Biochemist: How does a small helical protein grip a surface made mostly of β-strands, where charged side chains lie among a tyrosine, a leucine and a stretch of alanines and glycine? That is the problem posed by this site on UPF0235 protein A8950_0881, from Alphaproteobacteria.

The target sequence is: MTPRQVFTSYPGGIRLRLRVQPKSRREGPQGFVAEPDGEWALKFGINAAPEDGKANAAILALLAKRLKVAKTAISVAAGAKDRRKLIDIRGHEGELAAALAAWLAPLCADSTEQES

The starting minibinder, 79 residues long, is: SPAEERLVERLIAFLRANPRAQDALEAANMEGGLPPRMRRIARRAIRRLEREGYPPPGLGDDEEEKAAVRREVARLEAQ

Computed backbone of the complex, before any changes:
Amino acid sequence: MTPRQVFTSYPGGIRLRLRVQPKSRREGPQGFVAEPDGEWALKFGINAAPEDGKANAAILALLAKRLKVAKTAISVAAGAKDRRKLIDIRGHEGELAAALAAWLAPLCADSTEQES
Amino acid sequence: SPAEERLVERLIAFLRANPRAQDALEAANMEGGLPPRMRRIARRAIRRLEREGYPPPGLGDDEEEKAAVRREVARLEAQ
Repeated sequence: MTPRQVFTSYPGGIRLRLRVQPKSRREGPQGFVAEPDGEWALKFGINAAPEDGKANAAILALLAKRLKVAKTAISVAAGAKDRRKLIDIRGHEGELAAALAAWLAPLCADSTEQES
Repeated sequence: SPAEERLVERLIAFLRANPRAQDALEAANMEGGLPPRMRRIARRAIRRLEREGYPPPGLGDDEEEKAAVRREVARLEAQ
């Protein structure tokens, strides 16, 4: 699998699929997981409960910082109280996709090219 | 398959007639709330609409919309 399997691009932004890992020592990307719908999600560490508004706020803040977009450009499209979340990130979709793929590439570093 | 393609097209027609349903269908599929064989059908329909530049309306947490899409998926599966 590749980083591009956890998000989709559309005109005006991207939609990222997250699986929240609660009580995580390290916040942020942790790996990848296949969800029941056959799509991949980004395992995302957070030190708060998934249904907690603090978890959502921390996710948005970390994404905004890493992708260099305003927090107001990021919203929870679905799963506000669930560990499985859909996150909308507004902006230039090509630039966002490239930045996100580069950020997640280390999670696929071992033998990434053999997986294509 | 021709049968699966027909189901994908009918689901797309439903989503075009109910634009608010796309996020709800994706959310319901992600939660595992669709029959297993309909998960692929839903995924294909959503991906096709996204490739056409059809933006989701952002109602994936609406329980009434999720219930409505579950009913439509069950109706299509029964055919």

Structural biologist: Every structure and outcome here is a prediction, and none rests on a binding measurement. Each trial is compared with the parent sequence, meaning the best design up to that point.

Biochemist: The first trial pairs Ala27Met with Tyr54Pro. Binder Ala27, in helix 2, only grazes target Ala78, and Tyr54, in a binder loop, has no lasting contact. Does binding survive intact?

Structural biologist: Yes, and it is predicted to improve greatly, so both substitutions enter the parent sequence. Met27 lies against target Ala78, Gly79 and Arg84, and Pro54 against target Tyr10. Binder Met30 gains target Arg17 and Glu35, and binder Glu50 hydrogen-bonds to target Thr8, although binder Glu31 loses a backbone hydrogen bond to target Arg84. Fuller packing probably explains the gain, but neither substitution can take sole credit.

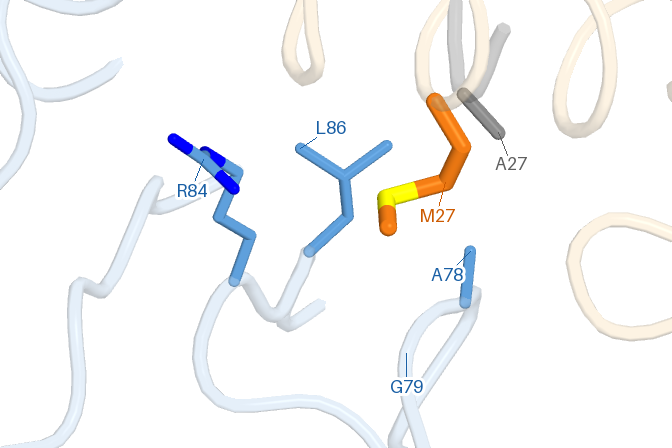
Ala27Met beside target Ala78, Gly79, Arg84 and Leu86, with the old side chain gray, the new one orange and target residues blue. Dashes in these pictures mark polar contacts in a single prediction; the text counts only contacts that most of the models share.

Biochemist: Binder Met30 rests on target Arg17, Glu35, Arg84 and Leu86, and binder Pro55 on target Tyr10 and Arg15. Is binding impaired by Met30Ala with Pro55Asp?

Structural biologist: Yes, severely in the prediction, and the parent sequence stays. No reliable bound arrangement emerges, so the new contacts are unknown. Stripping packing from two patches could be responsible, but their shares cannot be separated.

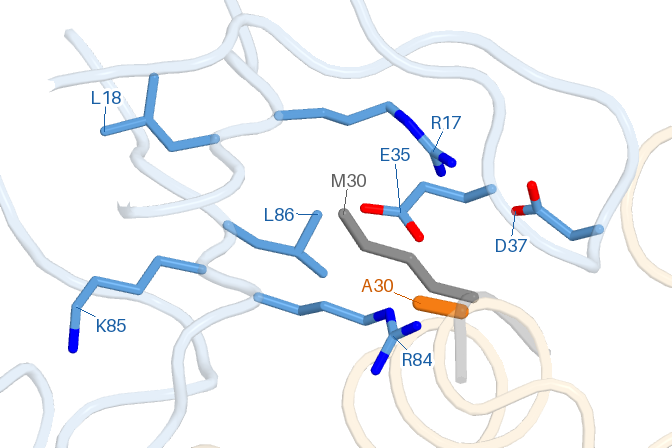
Met30Ala, overlaid on the parent sequence's pose, among target Arg17, Glu35, Arg84 and Leu86.

Biochemist: Glu50, in binder helix 3, hydrogen-bonds to target Thr8. Is the effect of Glu50Gln on affinity positive, negative or null?

Structural biologist: Positive, as computed, and Gln50 is carried forward. It keeps the same hydrogen bond, so the contacts don't explain the gain. Perhaps a neutral amide costs less to withdraw from water than a carboxylate.

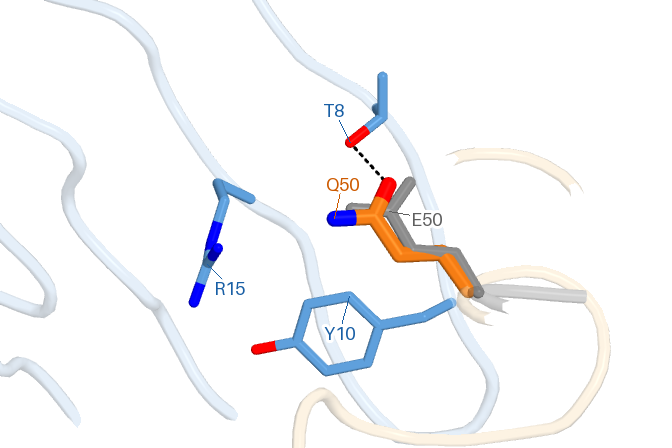
Glu50Gln with target Thr8, Tyr10 and Arg15.

Biochemist: Asp61, in the binder loop, sits against target Ala78 and Gly79 and hydrogen-bonds to the backbone of Gly79 and Ala80. Does Asp61Met strengthen the binder's hold?

Structural biologist: No, predicted binding gets much weaker, and Asp61 stays. Methionine finds no stable contact. A short carboxylate can accept hydrogen bonds from backbone NH groups, a job that a flexible, nonpolar side chain presumably cannot take over.

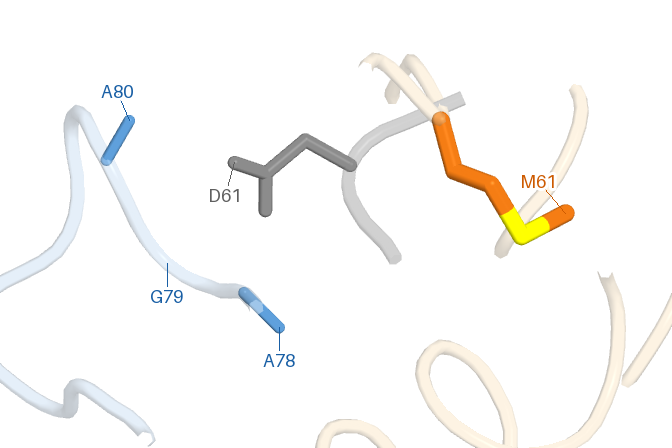
Asp61Met near target Ala78, Gly79 and Ala80.

Biochemist: What is the expected affinity change for Asp61Tyr, which replaces that same backbone-binding aspartate?

Structural biologist: A large decrease, so it is not kept. Tyrosine leans on target Ala78, and binder Glu31 now meets target Arg84, but the hydrogen bonds to the backbone are gone. Both substitutions suggest that bulk cannot replace that polar fit.

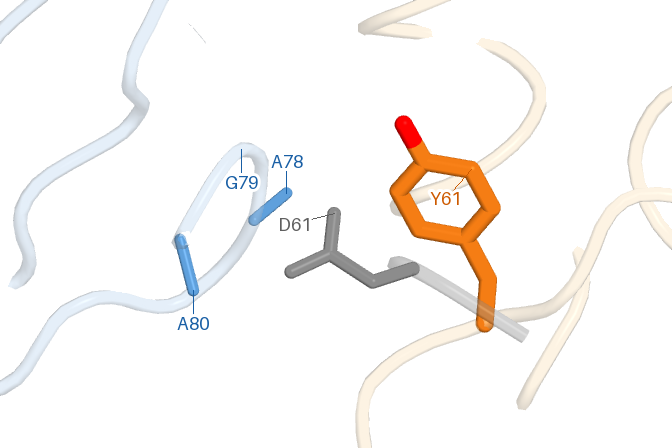
Asp61Tyr near target Ala78, Gly79 and Ala80.

Biochemist: Back to binder Pro55, nestled against target Tyr10 and Arg15. Does binding survive Pro55Ile intact?

Structural biologist: No, it is predicted to weaken, and proline remains. Isoleucine makes no persistent contact. Being nonpolar seems insufficient here; proline's compact ring and restricted backbone probably present the loop to the target.

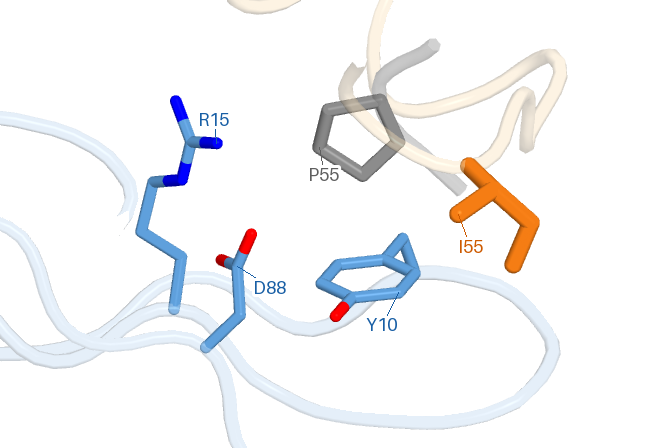
Pro55Ile with target Tyr10, Arg15 and Asp88.

Biochemist: The next trial combines Leu7Ala and Glu26Ala. Leu7, in binder helix 1, has no regular target partner, while Glu26, in helix 2, forms a salt bridge with target Arg15 and lies on target Leu86. Is binding impaired?

Structural biologist: Yes, modelled binding is impaired, and neither is kept. Ala7 stays out of contact, and Ala26 loses the salt bridge and merely brushes Leu86, while binder Glu31 gains target Arg84. Position 26 is the obvious suspect, though Leu7Ala might affect the binder's own fold.

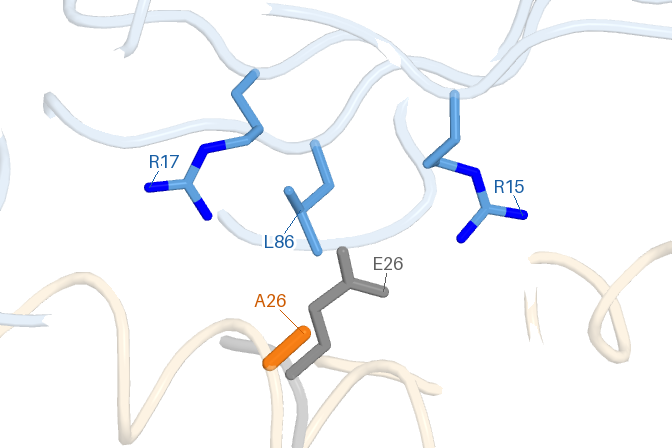
Glu26Ala, from the paired substitutions, with target Arg15, Arg17 and Leu86.

Biochemist: Take Glu26Ala alone, then, replacing the partner of target Arg15 and Leu86. Is the effect positive, negative or null?

Structural biologist: Negative in the prediction, so Glu26 stays. Alanine again scarcely reaches Leu86. This substitution is enough to do harm, probably by removing charge pairing and packing together. What Leu7Ala does alone remains unknown.

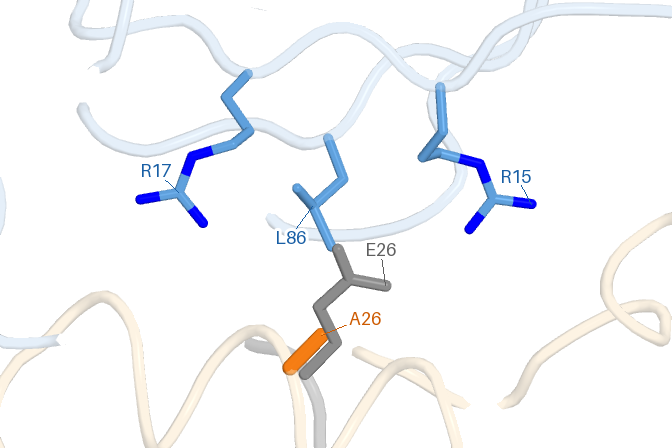
Glu26Ala alone, with target Arg15, Arg17 and Leu86.

Biochemist: Asn29, in binder helix 2, rests against target Asp37. Does Asn29Ser strengthen the hold?

Structural biologist: No, computed binding gets weaker, and the parent sequence is unchanged. Serine only skims target Pro36 and Asp37, although binder Glu31 picks up target Arg84. The shorter side chain may reach that target loop less well.

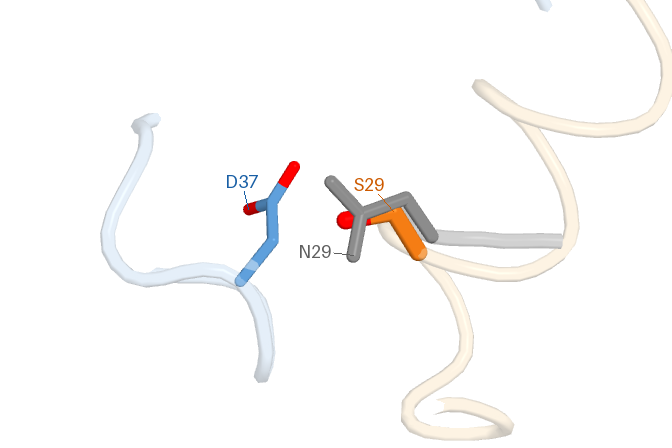
Asn29Ser beside target Asp37.

Biochemist: Gly60, in the binder loop, lightly touches target Ala77 and Ala78. What affinity change is expected for Gly60Phe?

Structural biologist: A decrease, so glycine stays. Phenylalanine touches those alanines just as lightly. Binder Glu31 gains target Arg84, but binder Asp61 loses its packing against target Ala78 and its hydrogen bond to target Gly79. Glycine likely permits a loop shape that positions its neighbour.

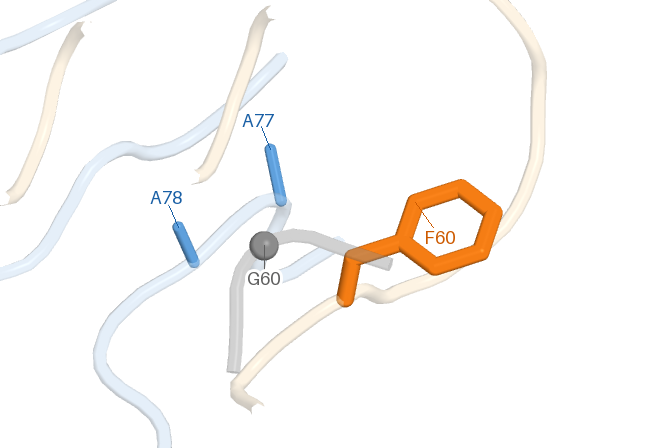
Gly60Phe beside target Ala77 and Ala78.

Biochemist: Binder Pro54 lies against target Tyr10. Does binding survive Pro54Phe intact?

Structural biologist: No, the prediction is weaker binding, and Pro54 is retained. Phenylalanine has no settled contact, like the original tyrosine. Binder Gln50 also loses its hydrogen bond to target Thr8, and binder Pro55 its contact with target Arg15, suggesting that proline organizes this whole stretch.

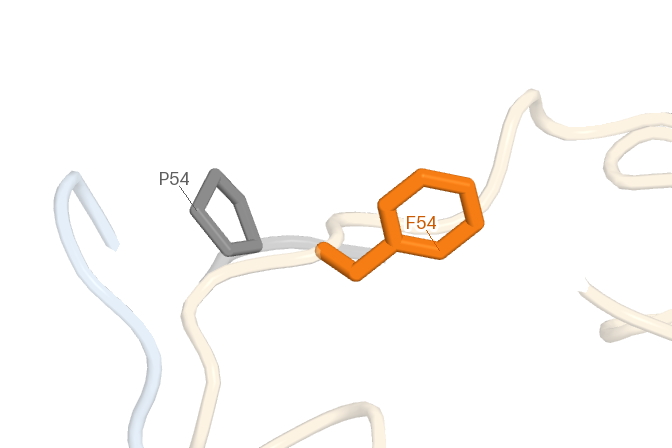
Pro54Phe, with the old binder overlaid on the new pose and no target residue near enough to draw.

Biochemist: Is binding impaired by Glu26Thr, at the glutamate that pairs with target Arg15 and covers Leu86?

Structural biologist: Yes, it is predicted to suffer, so Glu26 stays. Threonine still meets target Leu86, and binder Asp23 joins it there, but the salt bridge from position 26 is gone. Together with the alanine result, that points to the charge as important.

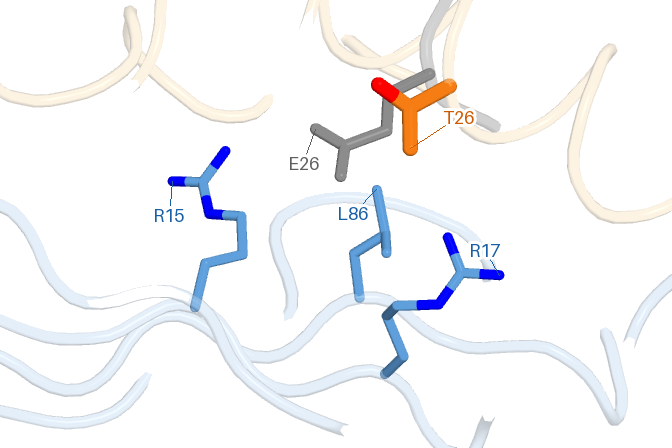
Glu26Thr with target Arg15, Arg17 and Leu86.

Biochemist: Arg47, in binder helix 3, forms a salt bridge with target Glu39. Is the effect of Arg47His positive, negative or null?

Structural biologist: Essentially null, as modelled, and the parent sequence keeps arginine. Histidine makes only glancing contact with target Thr8 and Glu39. This salt bridge appears dispensable, perhaps because binder Arg43 can also pair with that glutamate.

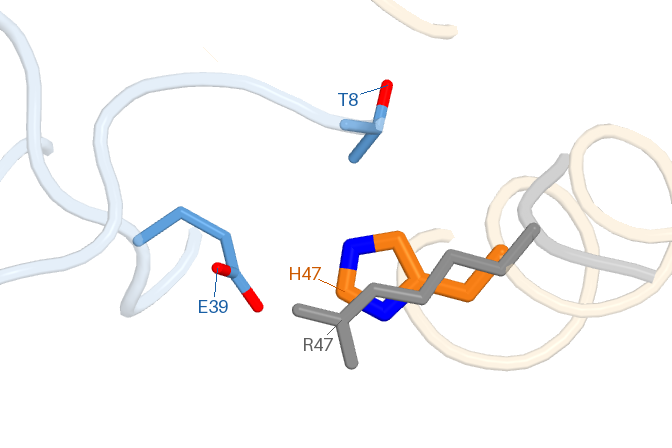
Arg47His with target Thr8 and Glu39.

Biochemist: Leu59, in the binder loop, has no sustained target contact. Does Leu59Asn strengthen the hold?

Structural biologist: Yes, it strengthens predicted binding, and Asn59 joins the parent sequence. It only grazes target Ala77, which hardly explains the result. Asparagine may favor a useful turn just ahead of binder Gly60 and Asp61, but that is conjecture.

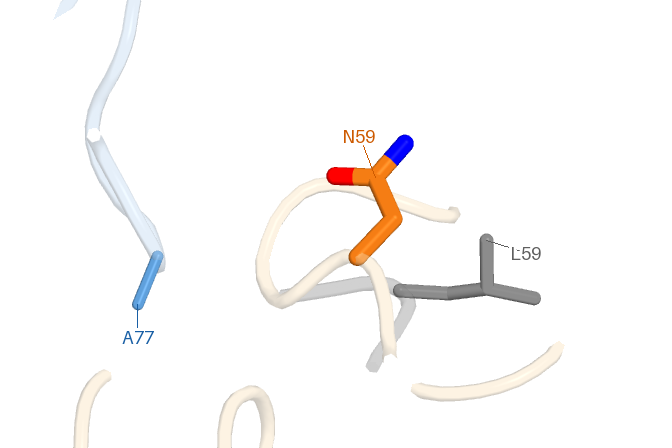
Leu59Asn beside target Ala77.

Biochemist: Binder Met30 still contacts target Arg17, Glu35, Arg84 and Leu86. What is the expected affinity change for Met30Gln?

Structural biologist: None to speak of, and methionine stays. Glutamine keeps Arg17 and Glu35 but gives up Arg84 and Leu86. Binder Arg43 also loses its salt bridge to target Glu39, and binder Gln50 its hydrogen bond to target Thr8. Those losses leave the tie unexplained, although an amide of similar length may suit the charged neighbours well enough to compensate.

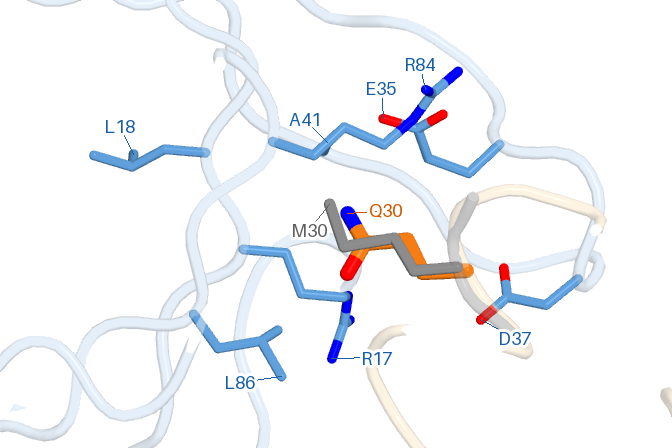
Met30Gln among target Arg17, Glu35, Arg84 and Leu86.

Biochemist: With Asn59 now in the parent sequence, binder Asn29 still rests on target Asp37. Does binding survive Asn29Ser intact here?

Structural biologist: Yes, predicted binding is about the same, though serine is not adopted. It again just skims target Pro36 and Asp37, so its contacts don't explain the difference from the earlier trial. The cost may depend on the surrounding sequence, or reflect uncertainty in the predictions.

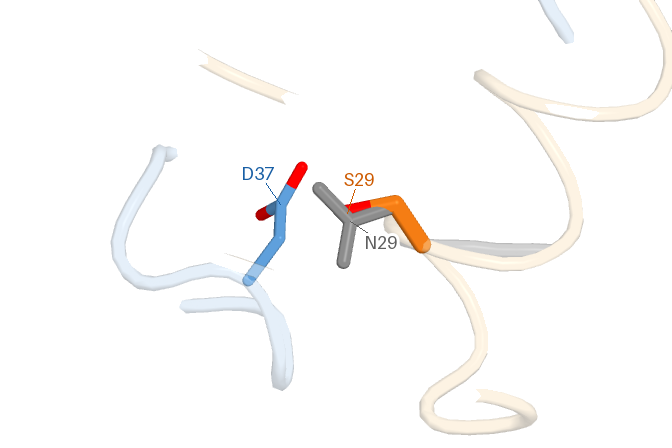
Asn29Ser in the Asn59 background, beside target Asp37.

Biochemist: Which design comes out best overall?

Structural biologist: The one carrying Ala27Met, Glu50Gln, Tyr54Pro and Leu59Asn, which is predicted to bind far better than the starting design.

Its sequence is: SPAEERLVERLIAFLRANPRAQDALEMANMEGGLPPRMRRIARRAIRRLQREGPPPPGNGDDEEEKAAVRREVARLEAQ

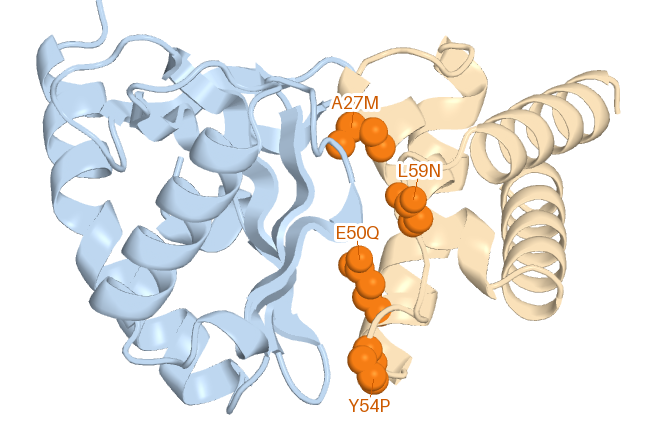
The whole final complex, with the target pale blue, the binder pale orange and the side chains that differ from the start as orange spheres.

Biochemist: So what does this target want from a binder?

Structural biologist: Along binder helix 2, the predictions favor acidic residues facing target Arg15, namely Asp23 and Glu26, although only the latter is varied here. They also favor long side chains across the strands: Met27 reaches target Ala78, Arg84, Lys85 and Leu86, while position 30 accepts methionine or glutamine against target Arg17 and Glu35. Met27's benefit is seen only together with Pro54. Asparagine is the safer choice at binder position 29, on mixed evidence.

In binder helix 3, they favor neutral Gln50 over glutamate beside target Thr8. Binder Arg39 and Arg43 hydrogen-bond to the target backbone at Pro36 and Asp37, respectively, while binder position 47 tolerates histidine.

In the binder loop, they favor Pro54 and Pro55 against target Tyr10, asparagine over leucine at 59, Gly60 for a backbone hydrogen bond with target Ala77, and especially Asp61 for the backbone of target Gly79 and Ala80. The changes to avoid are trading binder Glu26 for a short neutral residue, combining Met30Ala with Pro55Asp, and putting bulky hydrophobic or aromatic side chains in place of Pro54, Pro55, Gly60 or Asp61. In that loop, backbone shape and well-placed hydrogen bonds appear to count for more than added nonpolar surface.